# Mutating an antibody Fv against sulfurtransferase TusE

The target was the sulfurtransferase TusE from Pseudomonadota.

Target sequence: MVIAENEGISLSPEHWEVVRFVRDFYLEFNTSPAIRMLVKAMANKFGEEKGNSRYLYRLFPKGPAKQATKIAGLPKPVKCI

Starting Fv: VH: QVQLVQSGAEVKKPGSSVKVSCKASGGNFRIYAYSWVRQAPGQGLEYLGYILHFLRYERYNQKFKGRVTITADKSTSTAYMELSSLRSEDTAVYYCAREEYGHEYTPELAYWGQGTMVTVSS VL: DVVMTQSPLSLPVTLGQPASISCRSSQSINEKYGDNIFYWFQQRPGQSPRRLIYKISNRDSGVPDRFSGSGSGTDFTLKISRVEAEDVGVYYCMQSDLDSWTFGQGTKLEIK

Co-folded model of the target and the binder:
Amino acid sequence: MVIAENEGISLSPEHWEVVRFVRDFYLEFNTSPAIRMLVKAMANKFGEEKGNSRYLYRLFPKGPAKQATKIAGLPKPVKCI
Amino acid sequence: QVQLVQSGAEVKKPGSSVKVSCKASGGNFRIYAYSWVRQAPGQGLEYLGYILHFLRYERYNQKFKGRVTITADKSTSTAYMELSSLRSEDTAVYYCAREEYGHEYTPELAYWGQGTMVTVSS
Amino acid sequence: DVVMTQSPLSLPVTLGQPASISCRSSQSINEKYGDNIFYWFQQRPGQSPRRLIYKISNRDSGVPDRFSGSGSGTDFTLKISRVEAEDVGVYYCMQSDLDSWTFGQGTKLEIK
């Protein structure tokens, strides 16, 4: 909650859908999803209306993968794997 | 380090099928997109499609839809591309490639296999 | 489908001189949201392609700083400030848009 306020985001149910996916992904794979994985996962689960980067950037203006990872309380994604 | 090792060269007759393998080194095989690109002799590059095992998500270049099947086997960390109803114009080197895992973006085609020559002739 | 058109298709260059390769797309390329990405690839003789540049201007690791990419909208350029013998090969531009992928025809760079 404090992290979402620091990111300038009022958490909606739509935000929590994304944050929950990021947390669950991390628990399974020990890494956070990058933007293209997140987009594809949202498209697969909720259809193209929610499975596109424009929608996700509306929810998380500073970067969907980055901000959702922070709000989930997870480490930043590993760079250059 | 990332390595993509492809199966050996193949000679095929028109009308048959070919299945090329691409074995990836690394631990998290399921979360990367593995792409296939081909190059006919003396010609340019042509994208075929990709697979993302975790989501059971495959996408194909519409030019090849119906003839290309891309699969993966997580137990062997291997991606496969199968091309059916082969024609002489399908003679090409077939490459697999993996995306780069990064911050906000996963730029494509970062790591390439050595290529597999497929020759279609009578 | 997006069409990527390179010019020139053949580029003979004297060692140590600059080289410039153009790529034009039939549709505007917008990298703002990360779904639409512009790339440059190099293929040396007998080798697999190698990514040089992603997102118009970002050099991949290990790519010399004599390579630079620029452009916006529909017009993109790869520049080599001083051509070296190892730069011989074919250069391809490429765009991707989530489920759409198009390479240019290639530009063959040769030493005079």

Every structure and change in binding described here came from a computer model judging predicted interfaces, and none was measured.

## CDR-L3 and the middle of CDR-H3

Round 1 tried light L98→I (numbering runs sequentially along each chain), at a CDR-L3 leucine that only brushed target V39. The variant ranked level with the starting design, which remained the reference. Isoleucine found no lasting contact, so the shape of this side chain probably mattered little.

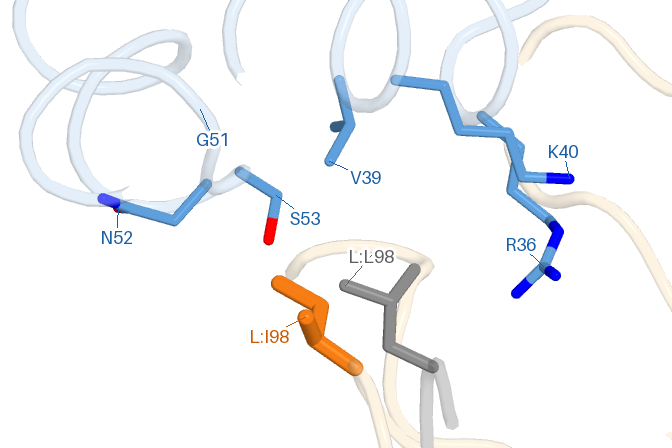
Light L98→I near target R36, V39 and K40, with the old side chain in gray, the new one in orange and target residues in blue. These views use one predicted model apiece and draw its polar contacts as dashes; the description keeps to bonds found in a majority of the models.

Round 2 made heavy E104→G in CDR-H3. The glutamate had formed a main-chain hydrogen bond with the backbone of target I35, rested on target G63 and hydrogen-bonded to the backbone of target K66. Predicted affinity fell, and the model could not place the variant with confidence. Losing the side chain while making the loop more flexible may have loosened an anchor.

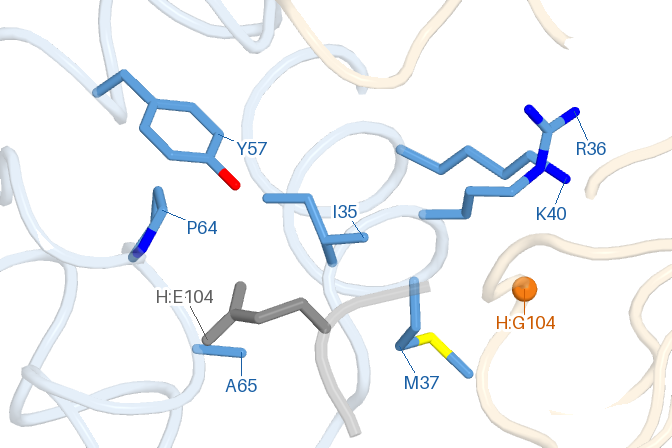
Heavy E104→G, with the variant laid onto the earlier design's pose, near target I35, P64 and A65.

In round 3, light L98→V shortened the leucine beside target V39. The prediction hardly moved. Valine, like isoleucine, held no stable contact, again suggesting a peripheral position.

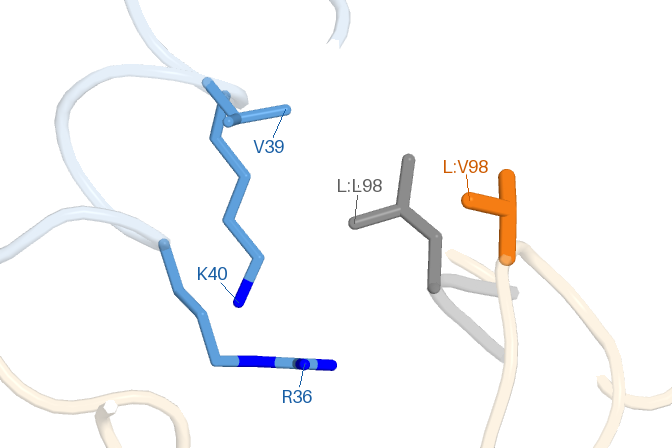
Light L98→V beside target R36, V39 and K40.

Round 4 combined heavy Y101→K/Y105→P. Heavy Y101 had hydrogen-bonded to the backbone of target S32, while heavy Y105 grazed target I35. The pair came out behind in the prediction. Lysine just reached target T31, proline had no consistent partner, and heavy F54 lost its packing on target M37, although some contacts formed elsewhere. Proline may have distorted the loop, or lysine may have suited this basic surface poorly; neither was tested alone.

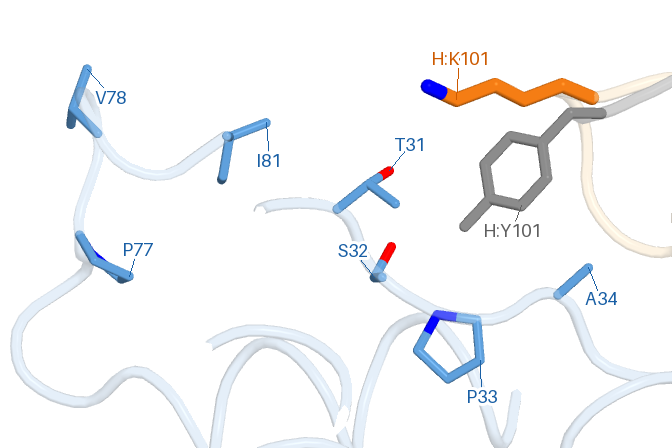
Heavy Y101→K near target T31, S32, P33 and A34.

Round 5 tested heavy Y101→Q/H103→G with light L98→I. The original residues had supplied, respectively, the bond to target S32, faint contact with target A34 and P77, and the touch on target V39. Predicted binding was essentially unchanged. Glutamine skimmed the target around P33 and K79, glycine kept the histidine's neighbours, and isoleucine settled against target N52. The tyrosine therefore seemed replaceable, at least in this combination.

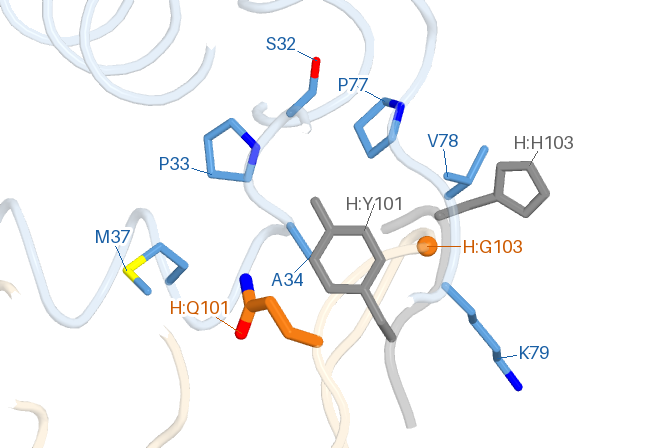
Heavy Y101→Q/H103→G near target S32, A34, P77 and K79.

Round 6 introduced heavy G102→Y, where glycine had made glancing contact with target A34 and P77. This variant was predicted to bind more tightly and became the reference. The tyrosine itself only brushed target A34 and I35, and heavy Y101 lost its bond to target S32. However, target R36 gained hydrogen bonds from the backbones of light G34 and D35, plus packing from light I37. The benefit was probably indirect, with a less flexible CDR-H3 seating the light chain against that arginine.

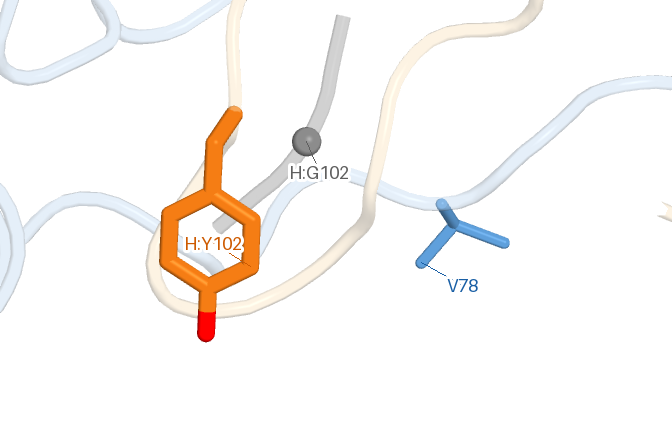
Heavy G102→Y with target V78.

## CDR-H2, CDR-H3 and the target's C-terminal tail

Round 7 made heavy Y57→R/Y101→E. In the reference, heavy Y57 of CDR-H2 had no persistent contact, and heavy Y101 lay against target A34. Predicted affinity rose, and both mutations were carried forward. Arginine packed along target K40 and hydrogen-bonded to target N44, while glutamate met the tail at target C80 and I81. Light Y33 also gained contacts with target S53 and R54. Arginine's reach and an acid near the lysine-bearing tail could each have helped, but their contributions were not separated.

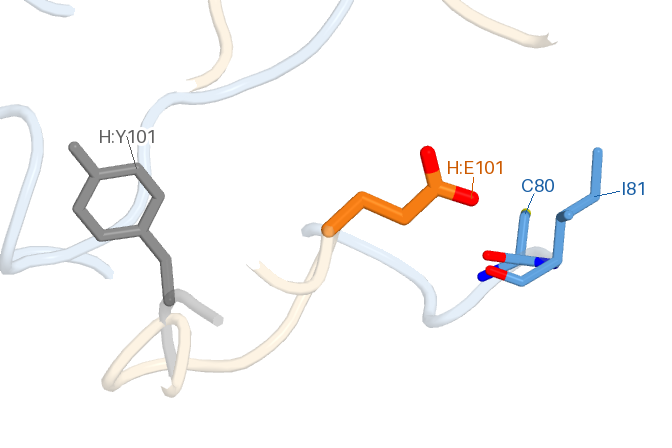
Heavy Y101→E near target C80 and I81, with the old binder laid onto the new pose.

In round 8, heavy H103→E replaced a histidine that scarcely met target A34. It ranked about the same as the reference. The glutamate paired its backbone with that of target I35 and lay against target A65, K66, P77 and C80, while heavy E101 lost target C80. The cost of partly burying a charge may have offset the richer contacts.

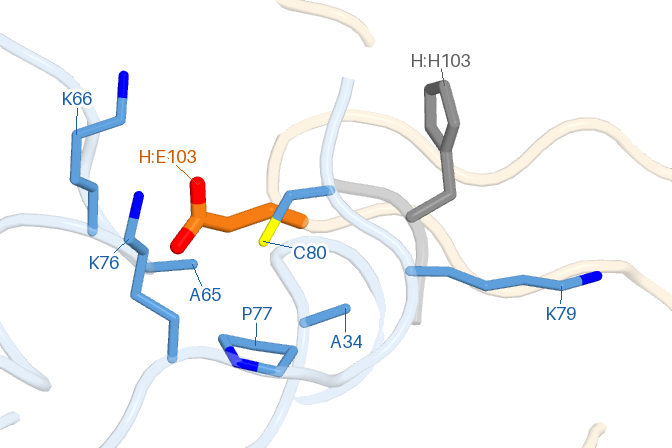
Heavy H103→E among target A65, K66, P77 and C80.

Round 9 tried heavy H103→E/L109→Y, changing the histidine near target A34 and a CDR-H3 leucine with no regular partner. Again the model saw no real difference. Glutamate rested on target A34 and tyrosine covered target K79, C80 and I81, but packing was lost between heavy N28 and target F29, heavy L55 and target F21, and heavy E101 and target C80. The gains and losses apparently balanced.

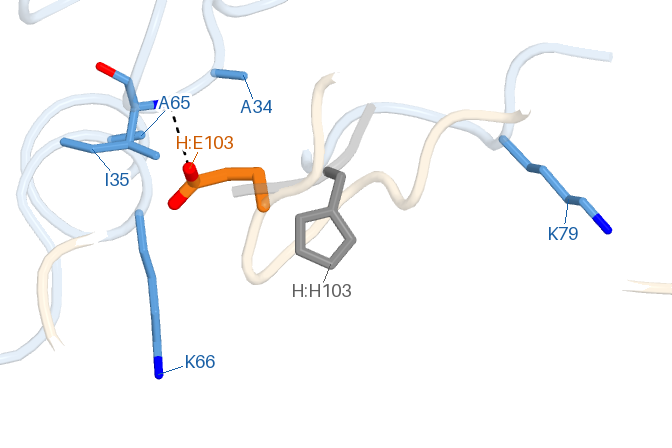
Heavy H103→E near target A34, I35 and K66.

Round 10 tested heavy Y102→F/H103→E/L109→Y. By now heavy Y102 sat against target T31, V78 and K79, while the other two positions were barely engaged. The variant came out even in the prediction and was not kept. The pose shifted, leaving phenylalanine grazing target I35, glutamate hydrogen-bonded to that residue's backbone, and the new tyrosine just touching target C80. The hydroxyl at heavy 102 appeared dispensable in this setting.

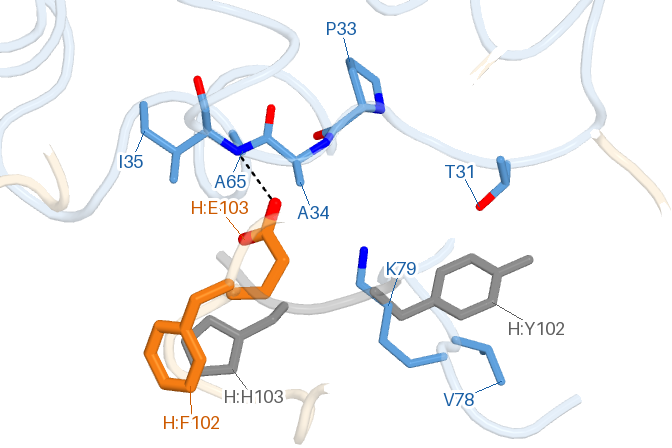
Heavy Y102→F/H103→E near target T31, A34, I35, V78 and K79.

## The loops around target R36 and S53

Round 11 made light D97→T, at a CDR-L3 aspartate with no sustained target contact. The variant ranked worse. Threonine only brushed target R36, light L98 gained packing on target V39, and heavy E101 lost target C80. These small changes did not clearly explain the decline.

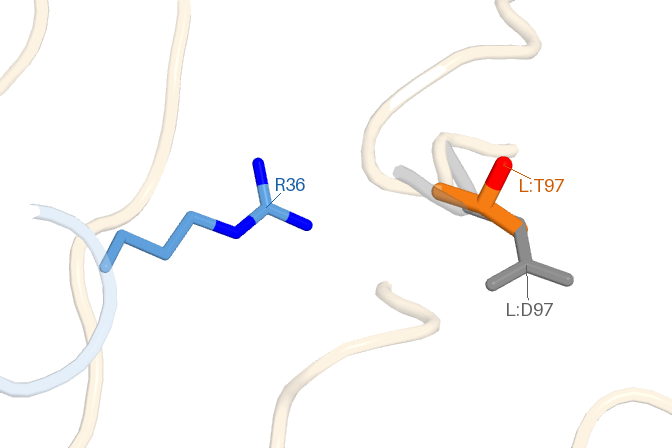
Light D97→T beside target R36.

Round 12 combined heavy R57→Y/E104→N with light Y33→V. The arginine had engaged target K40 and N44, the glutamate had hydrogen-bonded to target I35 and Y57, and the CDR-L1 tyrosine had covered target S53, R54 and Y57. Predicted affinity fell steeply. In a shifted pose, heavy Y57 bonded to target K40 and asparagine contacted target Y57, G63 and K66, but valine hardly reached target S53. Heavy R30 also lost its salt bridge to target E28. Removing a broad aromatic contact and an acidic anchor plausibly unseated the Fv, though no single mutation could be blamed.

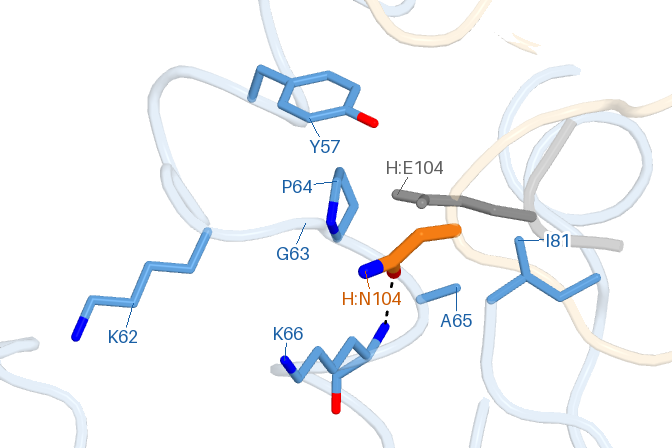
Heavy E104→N near target Y57, G63 and K66.

Round 13 joined heavy H103→E/L109→Y to light D97→T. Of the old residues, only the histidine had touched the target with any regularity, lightly at A34. The combination came out ahead in the prediction and became the reference. Glutamate paired backbones with target I35 and lay against target K66 and P77, while tyrosine grazed target C80. Target R36 gained backbone hydrogen bonds from light T97 and S96, along with packing from heavy E101.

The heavy pair had been neutral and the threonine unfavourable, so their effects depended on one another. Perhaps the altered CDR-H3 let CDR-L3 close around target R36.

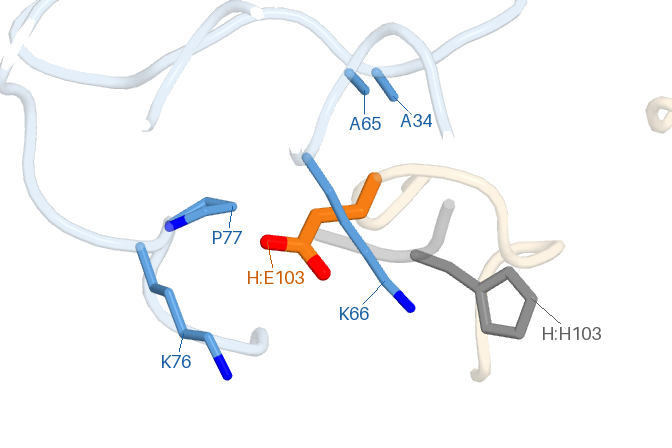
Heavy H103→E near target A34, K66 and P77, with the old binder laid onto the new pose.

Round 14 tried heavy E103→W with light D35→Y. The glutamate had contacted target I35, K66 and P77, and the aspartate had hydrogen-bonded to target S53 and, through its backbone, target R36. Predicted affinity held steady, and the reference stood. Tryptophan lay on target A34 and P77, while tyrosine kept the backbone bond and leaned on target S53. Aromatic packing may have compensated for the lost polar contacts.

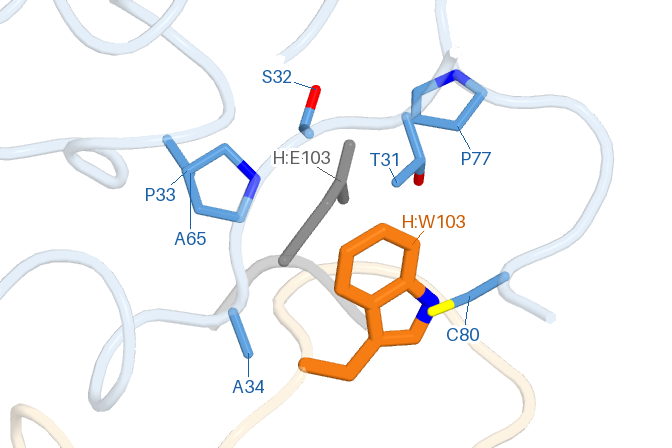
Heavy E103→W near target P33, A34, A65 and P77.

## CDR-H1 and the base of CDR-H3

Round 15 made heavy I31→V/Y109→M. The CDR-H1 isoleucine had nestled against target F25 and F29, and the tyrosine had brushed target C80. By the model, this variant was far less likely to bind. Valine still met both phenylalanines, and methionine found no stable partner. Despite some gains elsewhere, heavy N28 lost its bond to the backbone of target F29, and heavy E101 and light G34 let go of target R36. Either looser hydrophobic packing or a changed CDR-H3 base could have been responsible, but the direct contacts did not explain so large a drop.

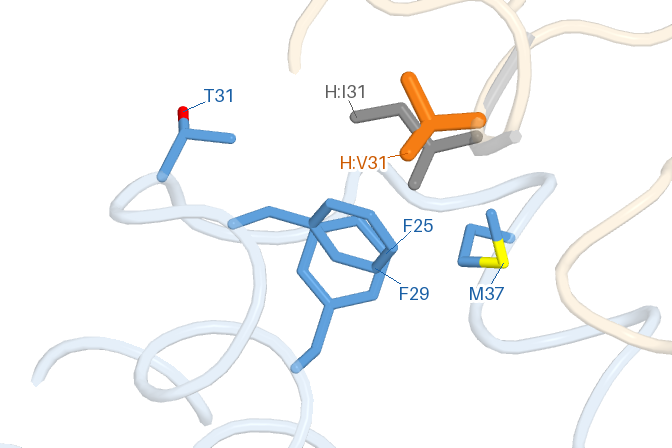
Heavy I31→V near target F25, F29 and M37.

## The whole interface

The best design was the one from round 13, which ranked far better than the start. It carried heavy Y57→R/Y101→E/G102→Y/H103→E/L109→Y and light D97→T, and its interface was predicted with confidence.

Final Fv: VH: QVQLVQSGAEVKKPGSSVKVSCKASGGNFRIYAYSWVRQAPGQGLEYLGYILHFLRRERYNQKFKGRVTITADKSTSTAYMELSSLRSEDTAVYYCAREEEYEEYTPEYAYWGQGTMVTVSS VL: DVVMTQSPLSLPVTLGQPASISCRSSQSINEKYGDNIFYWFQQRPGQSPRRLIYKISNRDSGVPDRFSGSGSGTDFTLKISRVEAEDVGVYYCMQSTLDSWTFGQGTKLEIK

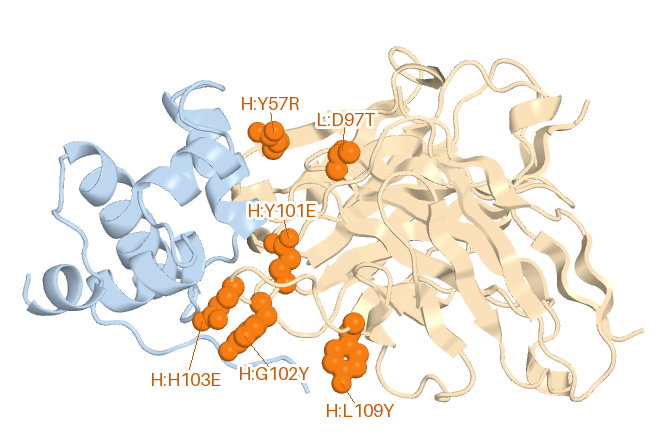
The final complex, with the target in pale blue, the binder in pale orange and side chains that differ from the start as orange spheres.

The predictions favoured a binder that covered the helical patch of target F21, F25, F29 and M37 with hydrophobic side chains, here heavy I31, L52, F54 and L55. Arginines flanked that patch, with heavy R30 pairing with target E28 and heavy R57 reaching target K40 and N44.

In CDR-H3, they favoured an aromatic residue over glycine at heavy 102, within an acidic loop facing a basic surface. Heavy E101 lay against target R36, heavy E103 paired with the backbone of target I35, heavy E104 bonded to the backbone of target A65 and K66, and heavy E108 formed a salt bridge with target K79. The light chain offered aromatic Y33 to target R54 and Y57, and surrounded target R36 with backbone hydrogen bonds from light G34, D35, S96 and T97. Light 98 and heavy 103 tolerated several side chains.

The predictions argued against glycine at heavy 104, and against light T97 without its heavy-chain partners. They also disfavoured three combinations whose members were never tested singly: heavy K101 with P105, heavy V31 with M109, and heavy Y57 and N104 with light V33. Extra contacts alone did not reliably raise predicted affinity, and the model appeared to prefer changes that seated both chains together.